Side-chain edits in a minibinder against cyclic pyranopterin monophosphate synthase

The target is cyclic pyranopterin monophosphate synthase from Cupriavidus pinatubonensis.

Target sequence: MTQLTHFDTAGQAHMVDVGDKASTHRVAVATGTITMLPDTFALVRDGNAKKGDVLGIARVAAIMATKRTADLIPLCHPIGLTKVAVDFALDEAGSSITCTVRTETRGQTGVEMEALTGVQVALLTIYDMCKAVDRGMVMGNVKLLEKHGGKSGDWVSTPAG

Starting binder sequence: VTLEQFEEVERDNPEDVDRLAYLLGAEVSEQDAASVLRALFRRRFPDVPESESPLIRRVALEYARRLRRRGPLNYRPR

Nothing here is measured in a laboratory: structures and outcomes alike are computed predictions.

Round 1. The edit V36S replaces a valine in the binder's third helix that rests against target I57 and V60. Predicted result against the parent sequence, here the starting binder: far worse. No reliable bound arrangement emerges, and the edit is dropped. A small, polar serine probably cannot cover these two hydrophobic side chains.

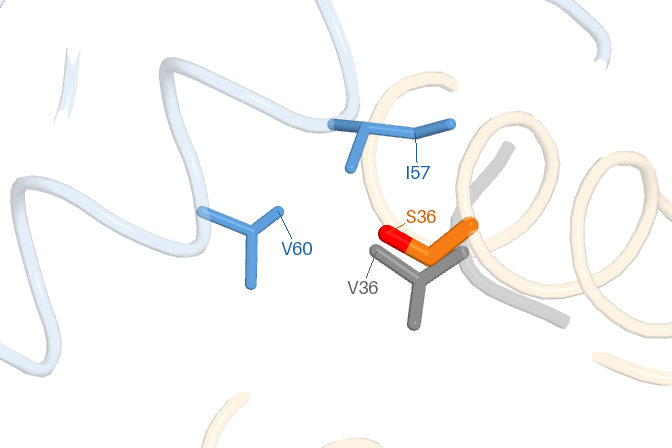
V36S beside target I57 and V60, with the old side chain gray, the new one orange and target residues blue. Dashes in these pictures mark polar contacts in a single prediction; only those that persist from model to model count as bonds in the text.

Round 2. R19E reverses a charge in the binder's second helix, where the arginine lies against the likewise positive target R68. Versus the parent sequence, R19E is predicted to bind far better. The glutamate forms a salt bridge with target R68 and contacts target M64, so attraction appears to replace repulsion. The edit is carried forward.

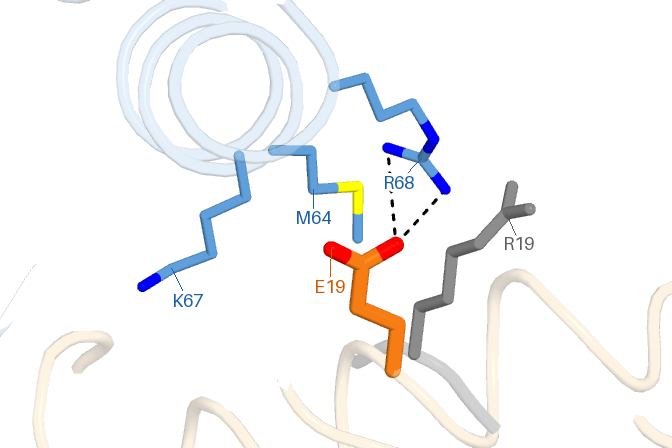
R19E with target M64, K67 and R68.

Round 3. E27D+D32Q alters two acidic binder residues. Loop residue E27 touches target I63, pairs with target K67 and hydrogen-bonds to the backbone of target V84. D32, in the third helix, meets target G56 and pairs with target R59. According to the prediction, the edits make the binder far worse at holding the target. It finds no dependable placement, and both are dropped. Shortening one acid or neutralizing the other could weaken a salt bridge, but this round cannot separate the two.

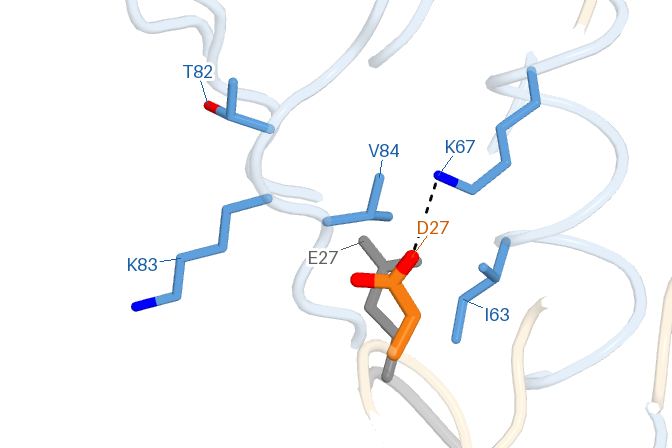
E27D with target I63, K67 and V84.

Round 4. L20A trims a leucine in the binder's second helix that sits against target M64. On the matter of L20A, predicted binding suffers greatly. The complex cannot be modelled with confidence, plausibly because alanine is too short to bury the methionine's nonpolar surface. Leucine stays.

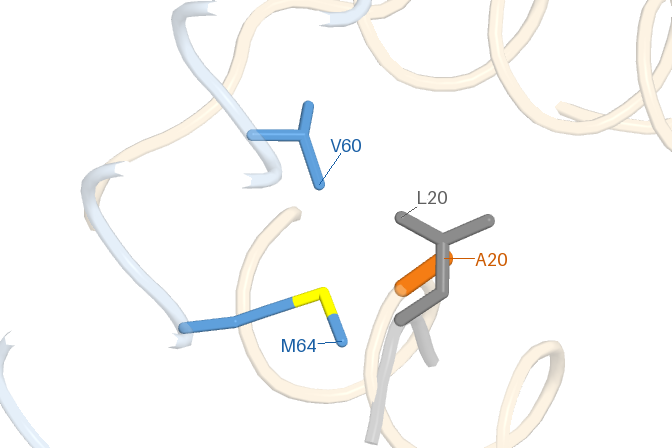
L20A with target V60 and M64.

Round 5. E27A+V36M removes the binder glutamate that meets target I63, K67 and V84, and lengthens the side chain lying on target I57 and V60. Predicted result against the parent sequence: far worse. No convincing complex forms, and neither edit is kept. A lost salt bridge, a poorly fitting methionine or both could be responsible.

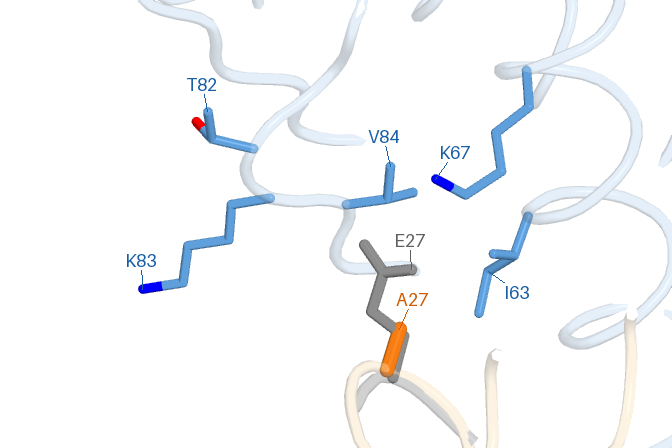
E27A with target I63, K67 and V84.

Round 6. L23W+R38A changes a leucine in the binder's second helix that touches target I63, M64 and K67, and an arginine in its third that pairs with target D53 and hydrogen-bonds to the backbone of target K51. Versus the parent sequence, the pair is predicted to bind better. W23 contacts target M64 and K67, while A38 has no lasting partner. Binder V28 now reaches target I63, and binder D32 meets target V60, though it also nears the negative target D53. Better hydrophobic packing may outweigh the lost polar contacts, but neither edit can be credited alone. Both are carried forward.

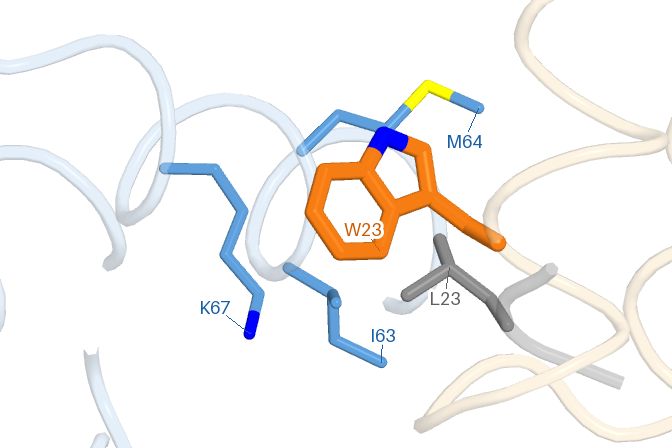
L23W with target I63, M64 and K67.

Round 7. E19R restores arginine where the binder's glutamate contacts target M64 and pairs with target R68. According to the prediction, E19R makes the binder worse at holding the target. The arginine only grazes target M64, and the missing salt bridge is the likely cost. Glutamate stays.

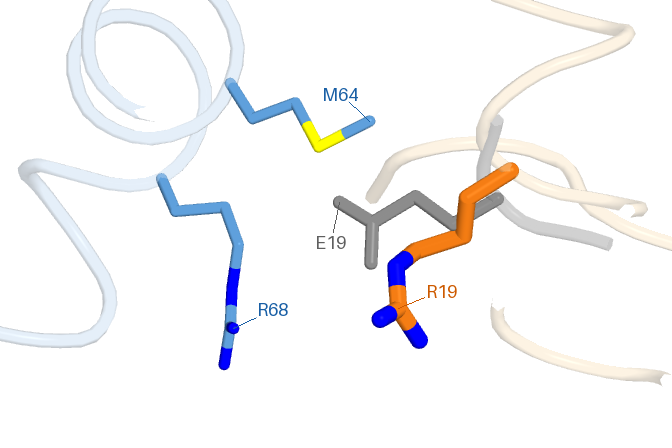
E19R with target M64 and R68.

Round 8. E19S puts a small, neutral residue in place of the same glutamate, the partner of target M64 and R68. As for E19S, predicted binding suffers. Serine hardly reaches target M64 and makes no salt bridge, although binder S35 gains contact with target I57. Avoiding positive charge thus seems insufficient: the acid itself probably contributes. The edit is dropped.

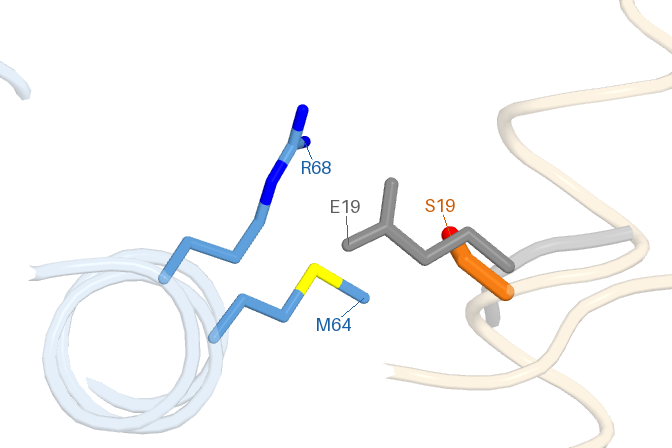
E19S with target M64 and R68.

Round 9. D16K reverses the charge of a residue in the binder's second helix that has no persistent contact with the target. Predicted result against the parent sequence: better. The lysine has no persistent partner either, so contacts do not explain the gain. The edit is carried forward.

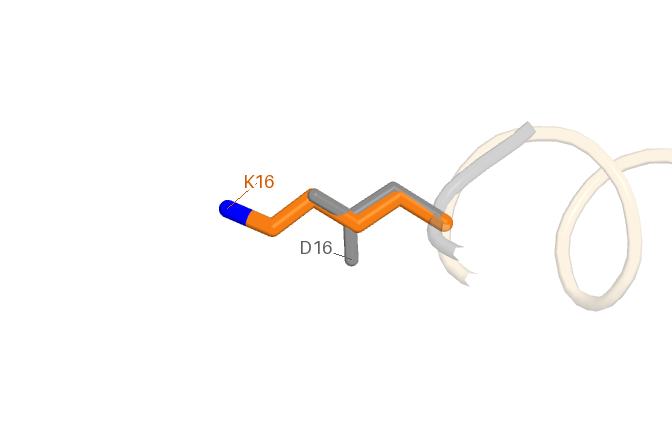
D16K, with no target residue near enough to draw.

Round 10. S35D+R78H changes a serine in the binder's third helix that touches and hydrogen-bonds to target D53, and the terminal arginine, which brushes target D71. Versus the parent sequence, the pair is predicted to bind far worse. D35 contacts target D53 and I57 without the hydrogen bond, while H78 hydrogen-bonds to target D71 and touches target P78. Binder D32 no longer lies near target D53. Placing a new acid directly against that aspartate is a plausible penalty, though the edits are not separated. Both are dropped.

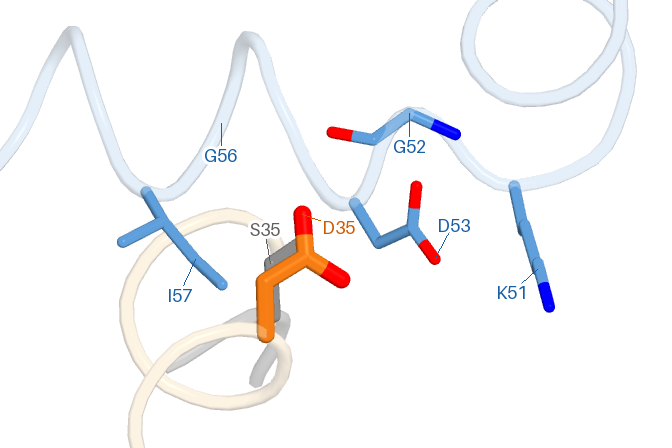
S35D with target D53, G56 and I57.

Round 11. E19R+A33V replaces the binder's partner for target M64 and R68, and enlarges a third-helix alanine that skims target V60. According to the prediction, the edits make the binder far worse at holding the target. R19 contacts target M64 but sets positive charge beside target R68. V33 still only skims target V60, and binder E27 loses target I63. The charge reversal probably contributes, as in round 7, and valine may add to the cost. Neither is kept.

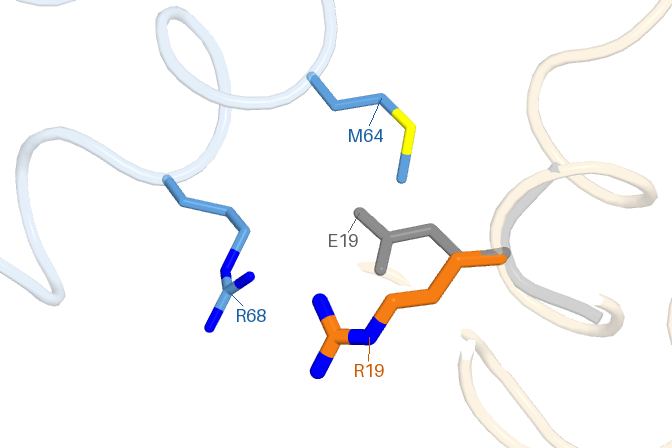
E19R, one edit of the pair, with target M64 and R68.

Round 12. E27D shortens the binder's loop glutamate, which touches target I63 and V84 and pairs with target K67. On the matter of E27D, predicted binding is essentially unaffected. Aspartate keeps these contacts and adds a hydrogen bond to the backbone of target V84, while binder V28 loses target V60. Either acid seems to serve, which casts suspicion on D32Q in round 3, although the parent sequence there differs. The edit is not carried forward.

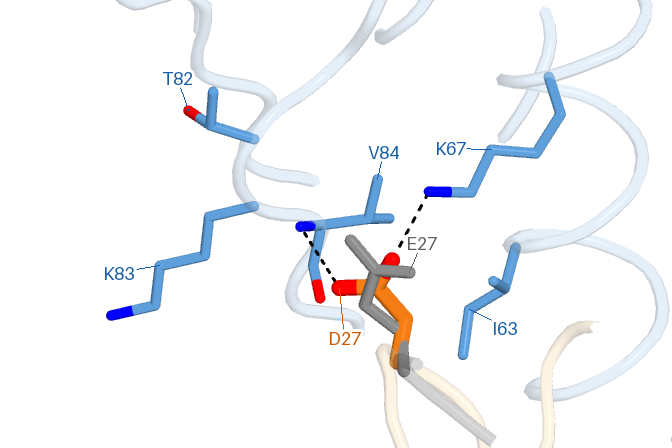
E27D alone, with target I63, K67 and V84.

Round 13. A39L enlarges an alanine in the binder's third helix that lightly touches target I57. Predicted result against the parent sequence: worse. Leucine makes fuller contact with target I57, but binder S35 loses its packing against target D53. The added bulk may shift the helix at a neighbor's expense. Alanine stays.

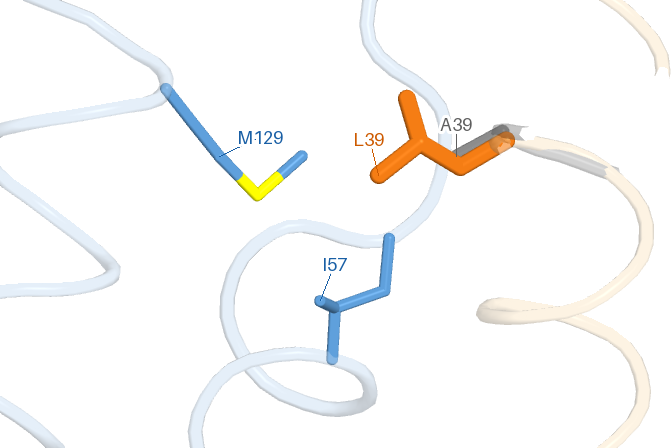
A39L with target I57 and M129.

Round 14. V28W puts a large aromatic in the binder loop, where valine nestles against target V60 and I63. Versus the parent sequence, V28W is predicted to bind worse. Tryptophan keeps both contacts and reaches target M64, but binder W23 loses that methionine. Binder E27 trades packing against target V84 for target K67, binder D32 leaves target G56, and binder R78 nears the positive target R68. The ring probably crowds an already filled patch, and the edit is dropped.

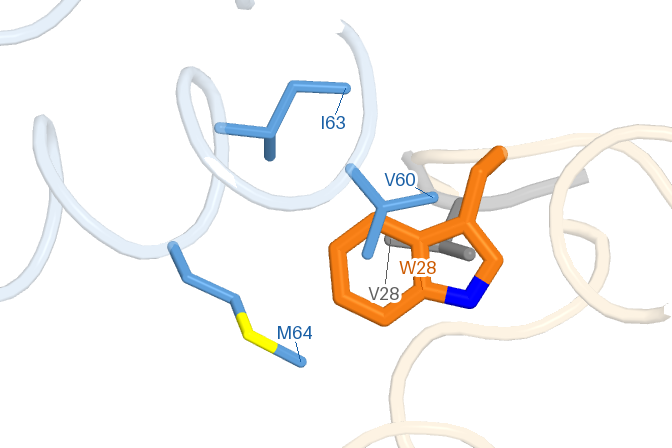
V28W with target V60, I63 and M64.

Round 15. S35Y replaces the binder serine that touches and hydrogen-bonds to target D53. According to the prediction, S35Y makes the binder worse at holding the target. Tyrosine spreads over target K51, G52, D53, G56 and I57, hydrogen-bonding to the lysine's backbone instead. Binder R57 comes against target K51, while binder D32 moves clear of target D53. Losing the original hydrogen bond and bringing two positive charges together may outweigh the wider contact. Serine stays.

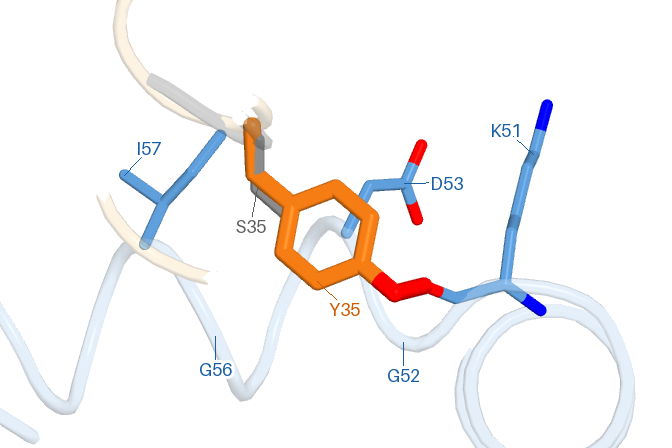
S35Y with target K51, G52, D53, G56 and I57.

Round 16. A33V, now alone, changes the binder alanine that skims target V60. As for A33V, predicted binding suffers. Valine makes no closer contact. Binder L20 and W23 both lose target M64, and binder E27 loses target I63 while gaining a hydrogen bond to the backbone of target V84. Branched valine suits helices less well than alanine and may alter how the binder sits. The edit is dropped.

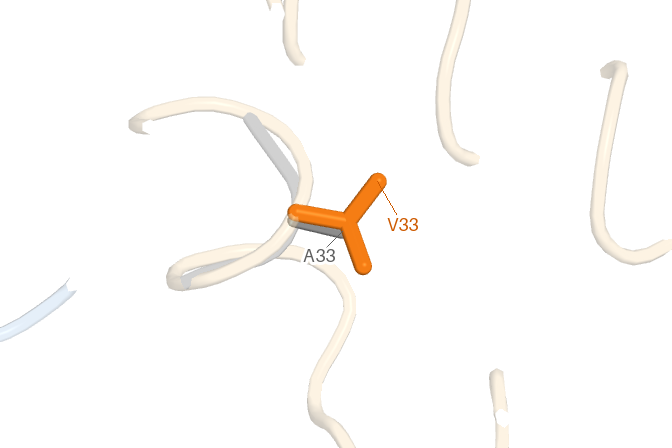
A33V, with no target residue near enough to draw.

Round 17. Y75Q+R78N changes two residues in the binder's tail, which brush target R68 and D71 respectively. Predicted result against the parent sequence: far worse. Neither new residue holds a contact, and binder R76 comes close to target R68. That repulsion may contribute, but the faint contacts lost hardly explain so large a drop, and neither edit is isolated. Both are dropped.

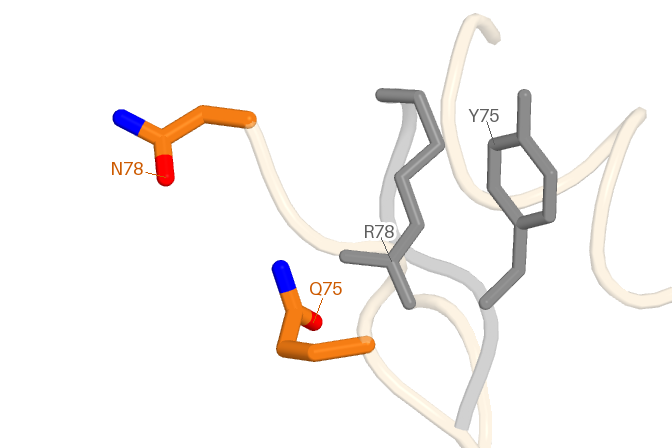
Y75Q+R78N, with the old binder overlaid on the new pose and no target residue near enough to draw.

The best design in the series carries D16K+R19E+L23W+R38A. Its interface is modelled with confidence, and it is predicted to bind far better than the starting binder.

Final binder sequence: VTLEQFEEVERDNPEKVDELAYWLGAEVSEQDAASVLAALFRRRFPDVPESESPLIRRVALEYARRLRRRGPLNYRPR

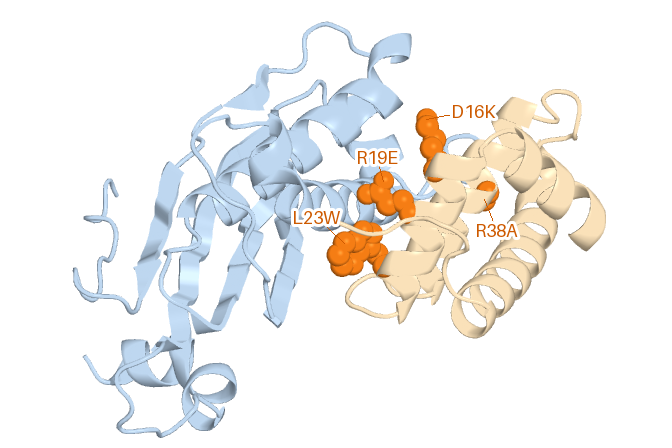
The whole final complex, with the target pale blue, the binder pale orange and side chains that differ from the start as orange spheres.

The predictions favor a binder that covers the target's hydrophobic helical face, formed by I57, V60, I63 and M64, with closely fitted nonpolar side chains. Binder L20, V28 and V36 supply these, along with W23, which is favored in combination with A38. Around this patch they favor acids facing the target's positive residues: binder E19 for target R68, glutamate or aspartate at binder position 27 for target K67, and, on less direct evidence, binder D32 for target R59. A small hydrogen-bond donor, binder S35, suits target D53. Lysine at binder position 16 and the original tail are also favored, for reasons the contacts leave unclear.

The predictions disfavor shrinking binder L20, making V36 polar, removing the acid at position 19, and adding bulk at positions 28, 33, 35 or 39. On this surface, a larger side chain that touches more of the target can still lower predicted binding, probably by disturbing its neighbors' contacts.